Biochemist: The target is the E9imm peptide from Micromonosporaceae.

Target sequence: MRTLTPELRQRALALMAELVYTPDEEVDDKVEELERITECPHVVDYLFHHTPHLTDEQALEKALAYEHIALPGA

Starting nanobody, numbered sequentially along the chain: QVQLVESGGGLVQPGGSLRLSCAASGFNLRFFLATWVRQAPGKGPEWIADIDYGGKTNRDDSTKGRFTISRDNAKNTLYLQMTSLKPEDTALYYCTAELPEGRPVPGPSEYRGPGTQVTVSS

Modelled complex:
């Protein structure tokens, strides 16, 4: 499991909290940053498409436990 | 302020088609479970279809594939394409948007538009 600096952890949680209010043309930049901080391509799926639904912190912890960040391409 | 506003209803003859729209403002509909619901006079609400963040759709079997839900993220708008309309489809059609449990929002965790009337009659 990866550990973030306090600054990066705070930034990741802030991005998660603001996504639902972010205009669609700005969403991809925030998702890209969140995926970059966590090194997990599934972090937004964990936030919105997980059963049972996860809190922001639970989704972050799951993303940090992701062992192999796949390159986009499939 | 979060709003959902439906449009596209009206009077159609049996066998006709309509496309309903539900325009969202104040939030990004992409991240919500978005649902079309209808309510005929004297009846309870009836769920028709929903679409989630990943674009996965579910629909009620009672419409037998005549109704198709979709979403255009760039327009922040939900659609319901209705075909082969029947008199029993006459109802007020409205959309709702719900965030996953455990995610805070200002105000209610579910929003509903005022609806658009669909009337199927000769």
């Amino acid at each position: 499991m990866r550990t973030l600096t306090p600054e990066l952890r705070q930034r990741a949680l802030a991005l998660m909290a603001e996504l639902v209010y972010t205009p669609d043309e700005e969403v991809d930049d925030k998702v890209e940053e969140l995926e970059r901080i966590t090194e997990c391509p599934h972090v937004v799926d964990y936030l919105f498409h997980h059963t049972p639904h996860l809190t922001d912190e639970q989704a972050l912890e799951k993303a940090l436990a992701y062992e192999h960040i796949a390159l986009p391409g499939a | 302020q979060v709003q959902l506003v439906e449009s596209g209803g009206g009077l159609v003859q049996p066998g006709g088609s309509l496309r309903l729209s539900c325009a969202a403002s104040g939030f990004n509909l992409r991240f919500f479970l978005a649902t079309w619901v209808r309510q005929a006079p004297g009846k309870g609400p009836e769920w028709i279809a929903d679409i989630d963040y990943g674009g996965k759709t579910n629909r009620d079997d009672s419409t037998k594939g005549r109704f198709t839900i979709s979403r255009d993220n760039a327009k922040n708008t939900l659609y319901l394409q209705m075909t082969s309309l029947k008199p029993e489809d006459t109802a007020l059609y409205y959309c709702t948007a719900e965030l996953p449990e455990g995610r805070p929002v200002p105000g209610p965790s579910e929003y509903r538009g005022p609806g658009t009337q669909v009337t199927v009659s000769s």

Structural biologist: The structures and outcomes we discuss are computed predictions, plausible but not confirmed by measurement.

Biochemist: What does L33Y do in the binder's CDR1 loop?

Structural biologist: Predicted binding is about the same. Neither leucine nor tyrosine keeps a steady contact with the target here, so the starting design remains the running best.

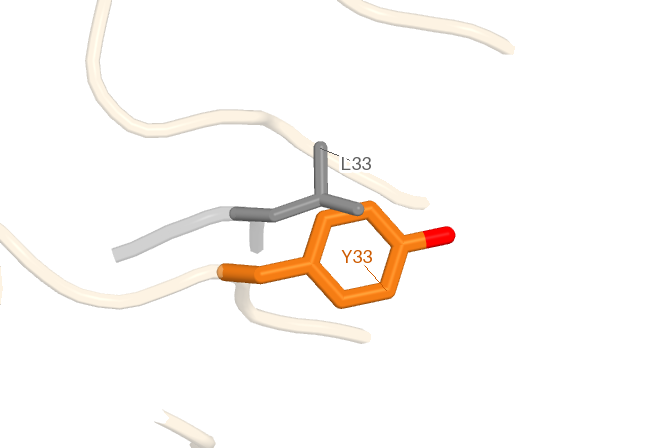
Binder mutation L33Y, with the old side chain gray and the new one orange; target residues, blue in close-ups, are too distant to appear. The close-ups each come from a single predicted structure, whose polar contacts are dashed; the description keeps to bonds found in a majority of the models.

Biochemist: And P104N, in CDR3?

Structural biologist: It is expected to help. The proline has no lasting contact, whereas N104 forms a backbone hydrogen bond to target D56. Binder N28, E101 and V105 also settle against target D24, H53 and Y21, respectively. Replacing proline frees a backbone NH and loosens the loop, which may let it fit better. This variant becomes the running best.

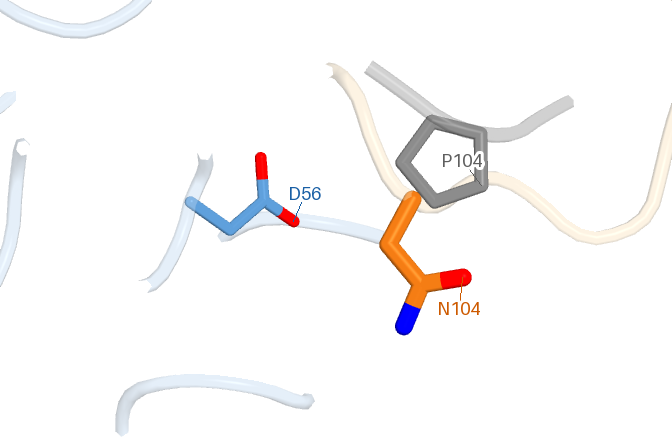
P104N beside target D56, with the old binder overlaid on the new pose.

Biochemist: What about adding P106R/S109T in the same loop?

Structural biologist: Predicted binding is stronger, and both mutations are carried forward. R106 rests against target Y21 as the proline does, but adds a backbone hydrogen bond to it. Binder E98 gains one to target H50. Position 109 has no steady contact either way, which makes P106R the likelier contributor, though the pair is never separated.

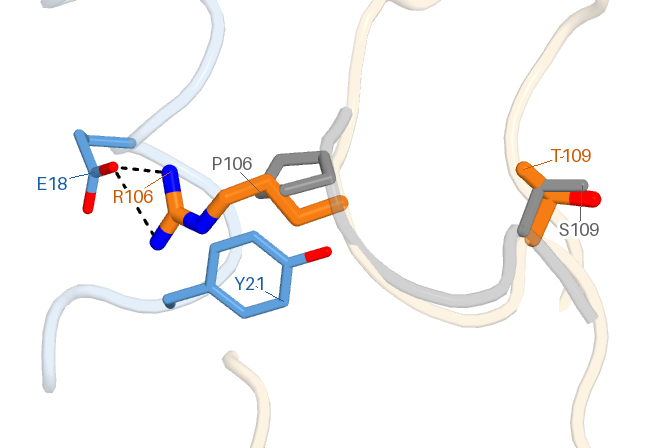
P106R/S109T with target E18 and Y21.

Biochemist: How does L33H/Y53K fare, across CDR1 and CDR2?

Structural biologist: It is expected to hurt badly. In the running best, binder Y53 lies against target V44, D45 and F48, while lysine keeps only F48. Binder L33 now touches target H50, which histidine fails to do, and binder L99 and P100 also lose target F48. A slender, charged lysine probably covers this patch less well than an aromatic ring, but either mutation could be responsible.

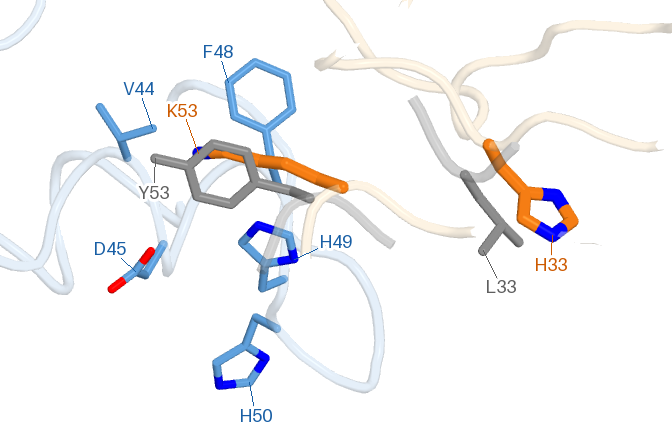
L33H/Y53K with target V44, D45, F48, H49 and H50.

Biochemist: What happens with E101Q/V105Y in CDR3?

Structural biologist: Predicted binding is weaker. Glutamine gives up the glutamate's contact with target H53, and tyrosine meets target V20 where valine meets Y21. Binder P100 shifts from target F48 to H53, and contacts with target H50 are lost, although binder D52 gains a hydrogen bond to target H49. The bulky ring may displace the loop, but its effect isn't isolated.

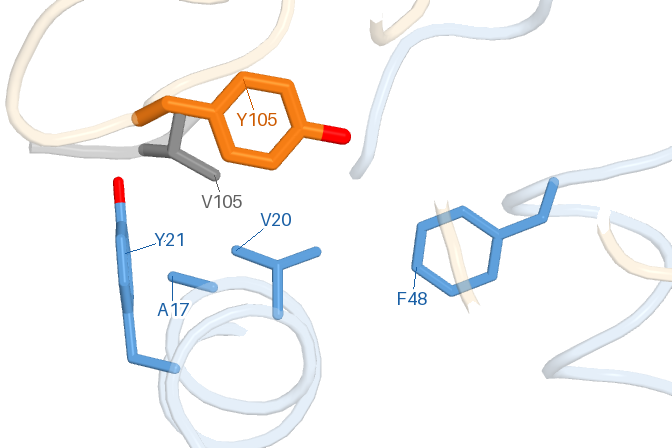
V105Y with target A17, V20, Y21 and F48.

Biochemist: And N28Q, in CDR1?

Structural biologist: That is expected to hurt. Both residues hydrogen-bond to the backbone of target V20 and T22, and the longer glutamine also leans on target V20 and D24. Nothing obvious is lost, so the contacts don't explain the result.

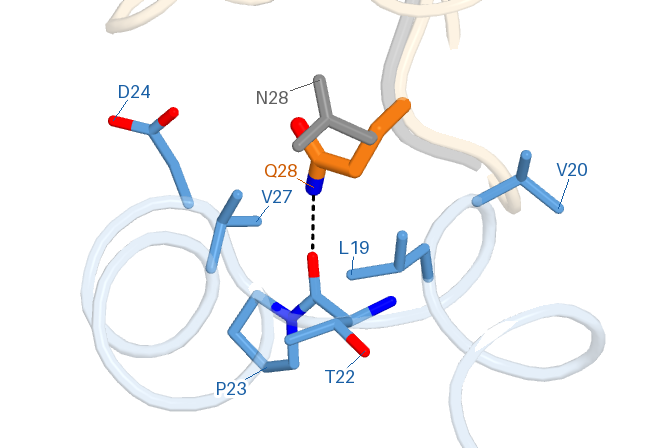
N28Q with target V20, T22, D24 and their neighbors.

Biochemist: What does R103E do in CDR3?

Structural biologist: It makes predicted binding far weaker. The arginine hydrogen-bonds to the backbone of target L47, L54 and T55, lies along L47 and F48, and forms a salt bridge with target D56. Glutamate merely grazes T55. It cannot donate those hydrogen bonds, and its negative charge is probably unwelcome near D56.

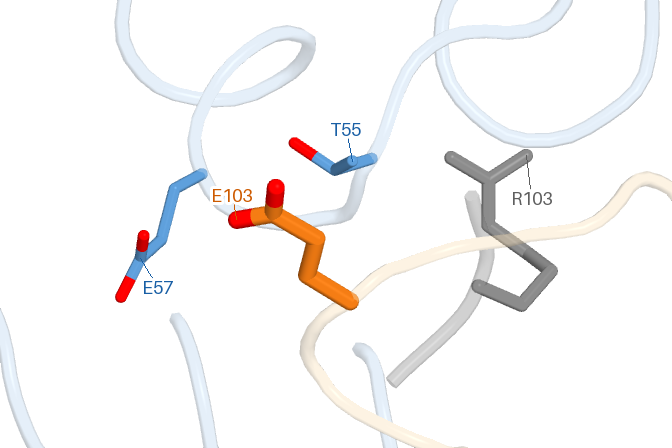
R103E with target T55 and E57, the old binder overlaid on the new pose.

Biochemist: How about R106H/G107Y, further along that loop?

Structural biologist: The pair is expected to hurt greatly. Binder R106 and G107 each make a backbone hydrogen bond to target Y21, and neither bond survives. H106 has no stable contact, while Y107 presses against target V20 and Y21. Glycine may allow a close backbone approach that the new pair disturbs, though the blame can't be divided.

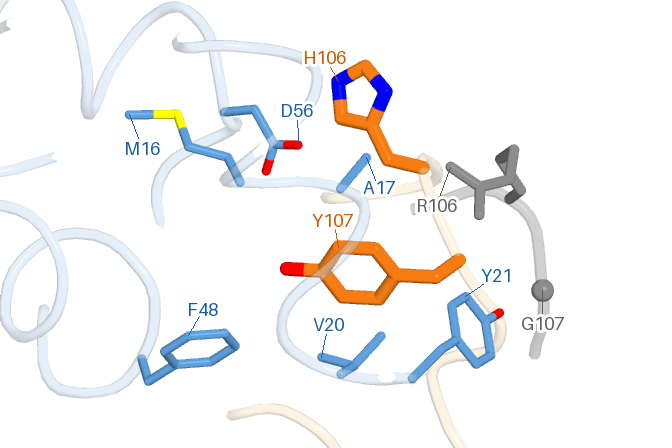
R106H/G107Y with target V20, Y21 and surrounding residues, the old binder overlaid on the new pose.

Biochemist: And F32V/E101N, in CDR1 and CDR3?

Structural biologist: Predicted binding is much weaker. Binder F32 sits against target V20, which the shorter valine hardly reaches, while N101 preserves the contact with target H53. Elsewhere, binder L33 and E98 lose target H50, and binder Y53 loses target D45. Poorer hydrophobic cover of V20 is a plausible cause, but E101N may contribute.

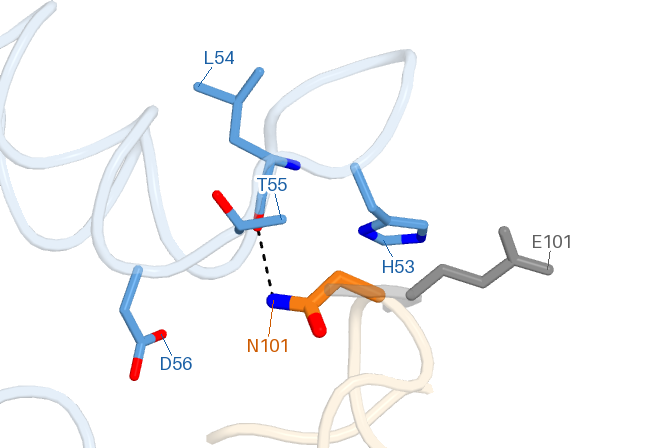
E101N with target H53, L54, T55 and D56.

Biochemist: What comes of V105I in CDR3?

Structural biologist: There is essentially no change in predicted binding. Both branched, hydrophobic side chains rest on target Y21, and the extra carbon appears to add little. The running best keeps valine.

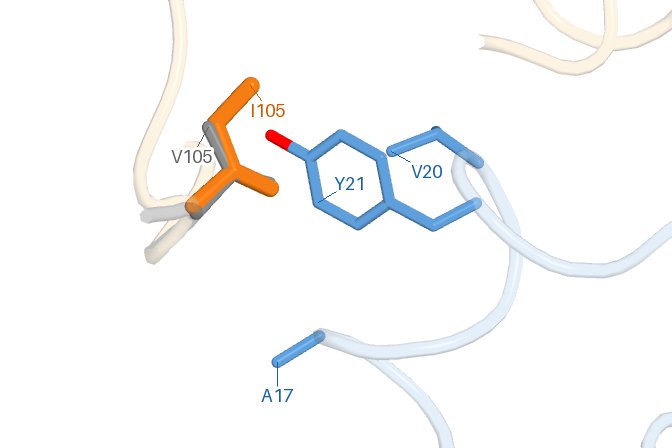
V105I with target A17, V20 and Y21.

Biochemist: Back in CDR1, what about N28T?

Structural biologist: Predicted binding weakens. Threonine retains the hydrogen bonds to the backbone of target V20 and T22, and adds further bonding and packing with V20. As with glutamine, the contacts offer no clear reason. Asparagine may simply have the better geometry for this stretch of backbone.

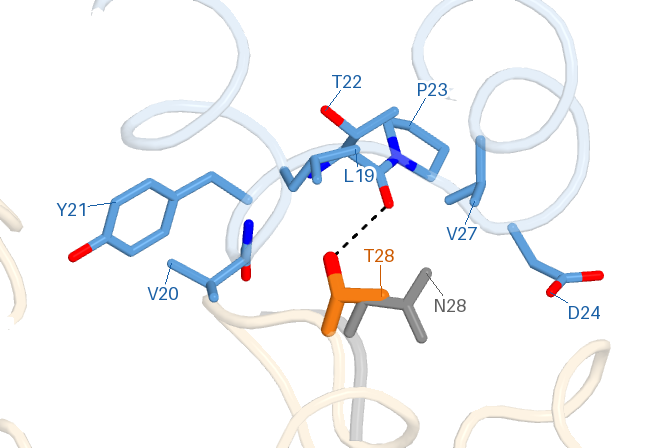
N28T with target V20, Y21, T22 and nearby residues.

Biochemist: And F31S, in the same loop?

Structural biologist: It is expected to hurt severely. Binder F31 nestles among target L19, V20, V27, V44 and F48, a hydrophobic cluster well suited to a large nonpolar ring. With serine, the binder cannot be placed reliably, so its new contacts are unknown. A small polar side chain would presumably leave that cluster unfilled.

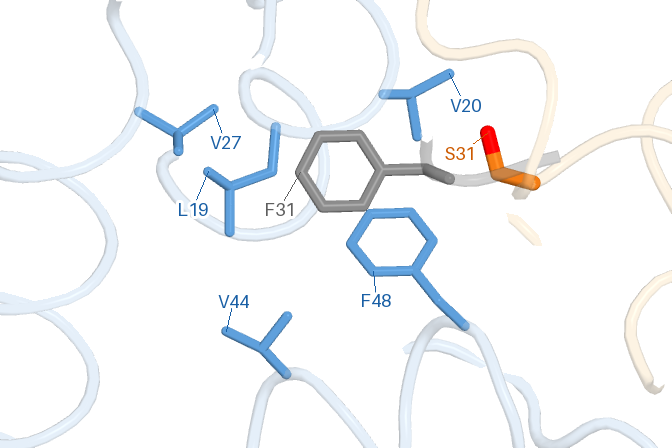
F31S with target L19, V20, V27, V44 and F48.

Biochemist: What is the effect of P100G in CDR3?

Structural biologist: Predicted binding stays roughly level, and the running best keeps proline. That proline contacts target F48, H49 and H50, whereas glycine only brushes target H53. Binder E101 trades packing on H53 for a backbone hydrogen bond, while binder R103 loses target F48 and binder N104 loses target D56. The contacts don't show why these losses cost so little.

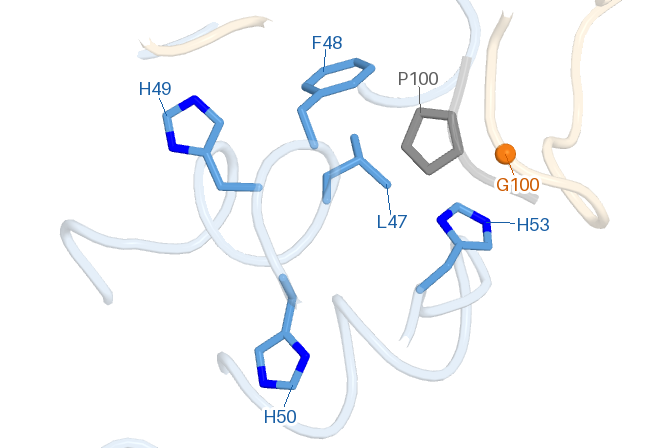
P100G with target L47, F48, H49, H50 and H53.

Biochemist: How does R30I/G107Y do, in CDR1 and CDR3?

Structural biologist: Predicted binding is far weaker. Binder R30 forms salt bridges with target D24 and D28, and uncharged isoleucine finds no steady partner. Y107 keeps the backbone hydrogen bond to target Y21 and also lies against that residue. Losing the charge pairing is a likely cause, but both variants containing G107Y fare poorly, so the tyrosine may share responsibility.

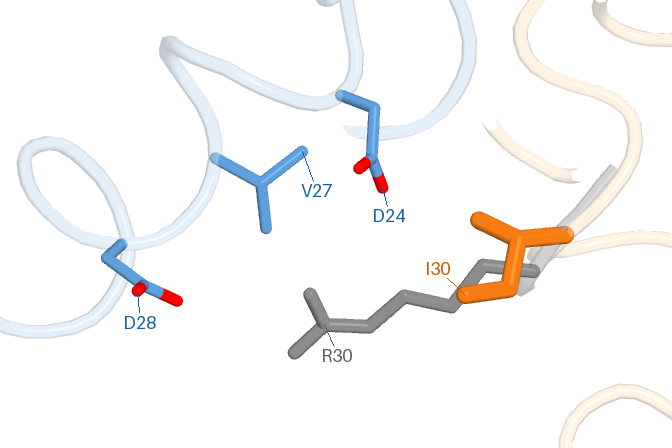
R30I with target D24, V27 and D28.

Biochemist: What about E101L in CDR3?

Structural biologist: It is expected to be neutral, so it isn't kept. Leucine touches target H53 as glutamate does and adds a backbone hydrogen bond to it. The negative charge at this binder position seems dispensable.

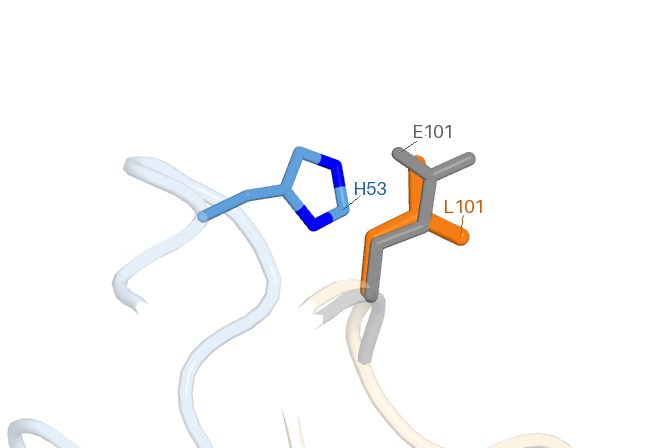
E101L beside target H53.

Biochemist: And L99N, nearby?

Structural biologist: That sharply weakens predicted binding. Binder L99 spans target V20 and F48, while asparagine holds on to neither. The side chains are broadly similar in size, which suggests that this spot needs a nonpolar surface. A new hydrogen bond from binder N104 to target E57 apparently doesn't compensate.

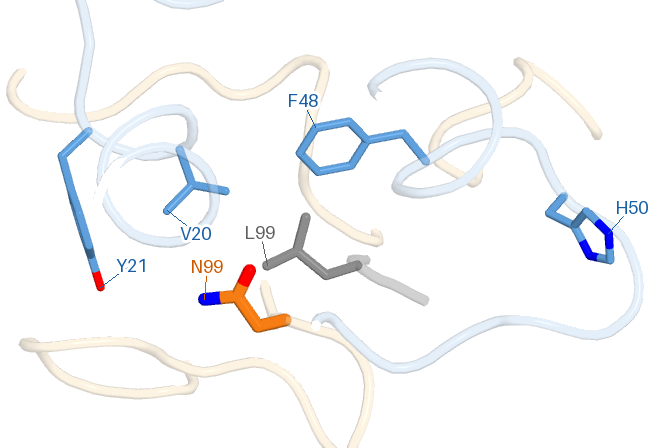
L99N with target V20, Y21, F48 and H50.

Biochemist: What does R103M do in that loop?

Structural biologist: It is expected to hurt, though less than glutamate does. Methionine preserves arginine's packing against target L47 and F48, but loses the hydrogen bonds to the target backbone and the salt bridge with target D56. Together, these variants suggest that both arginine's nonpolar stem and its charged tip contribute.

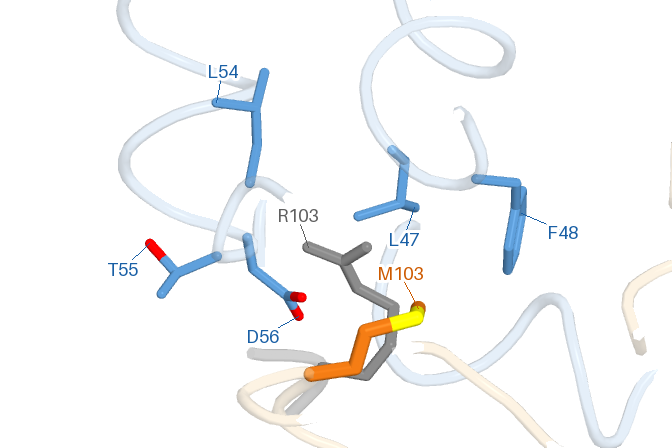
R103M with target L47, F48, L54, T55 and D56.

Biochemist: How does L33Y in CDR1 fare on the current running best?

Structural biologist: Predicted binding is stronger, making this the new running best. Tyrosine gives up leucine's contact with target H50 and makes no steady one of its own. Binder D52 gains a hydrogen bond to target H49, and binder P100 moves from target H50 to H53. Binder Y53 loses target D45 and binder E98 loses target H50, as in several poor variants, so those losses alone need not be harmful.

The benefit seems indirect, and the contacts don't fully explain it. Since the same mutation is neutral in the starting design, it probably depends on the intervening CDR3 changes.

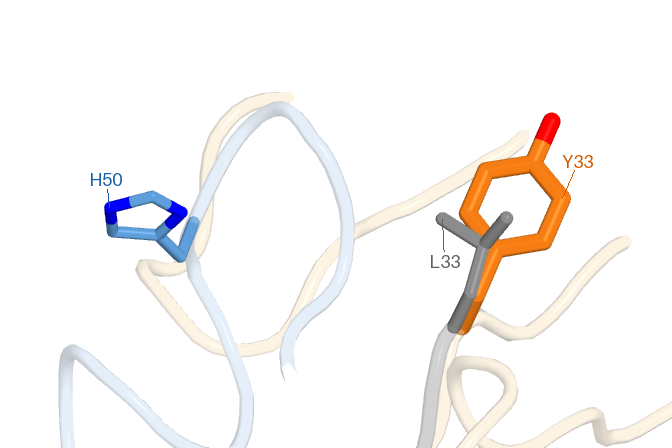
L33Y beside target H50.

Biochemist: Which design comes out best overall?

Structural biologist: The one carrying L33Y/P104N/P106R/S109T. Its predicted binding is far stronger than the starting design's, and its interface is modelled with confidence.

Final sequence: QVQLVESGGGLVQPGGSLRLSCAASGFNLRFFYATWVRQAPGKGPEWIADIDYGGKTNRDDSTKGRFTISRDNAKNTLYLQMTSLKPEDTALYYCTAELPEGRNVRGPTEYRGPGTQVTVSS

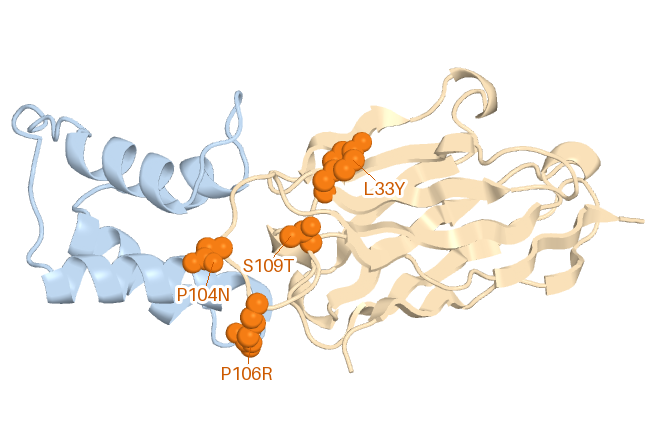
The whole final complex, with the target pale blue, the binder pale orange and the side chains of L33Y/P104N/P106R/S109T as orange spheres.

Biochemist: So what does this target want from a binder?

Structural biologist: The predictions favor hydrophobic cover for the surface around target V20 and F48. The clearest evidence is for a large ring at binder position 31 and a nonpolar side chain at 99, while paired mutations also point to aromatics at 32 and 53.

Around that core, they favor arginines facing the target's acids: binder R103 at target D56 and the adjacent backbone, and probably binder R30 at target D24 and D28. Binder position 28 prefers asparagine to glutamine or threonine. CDR3 does best with backbone hydrogen bonds from N104 to target D56 and from R106 and G107 to target Y21, and with that loop in place, tyrosine is favored at binder position 33.

There is some freedom at binder positions 100, 101 and 105, which accept glycine, leucine and isoleucine, respectively. The predictions argue against making the core residues small or polar, removing or reversing the arginine charges and, less certainly, putting bulky rings at binder positions 105 or 107.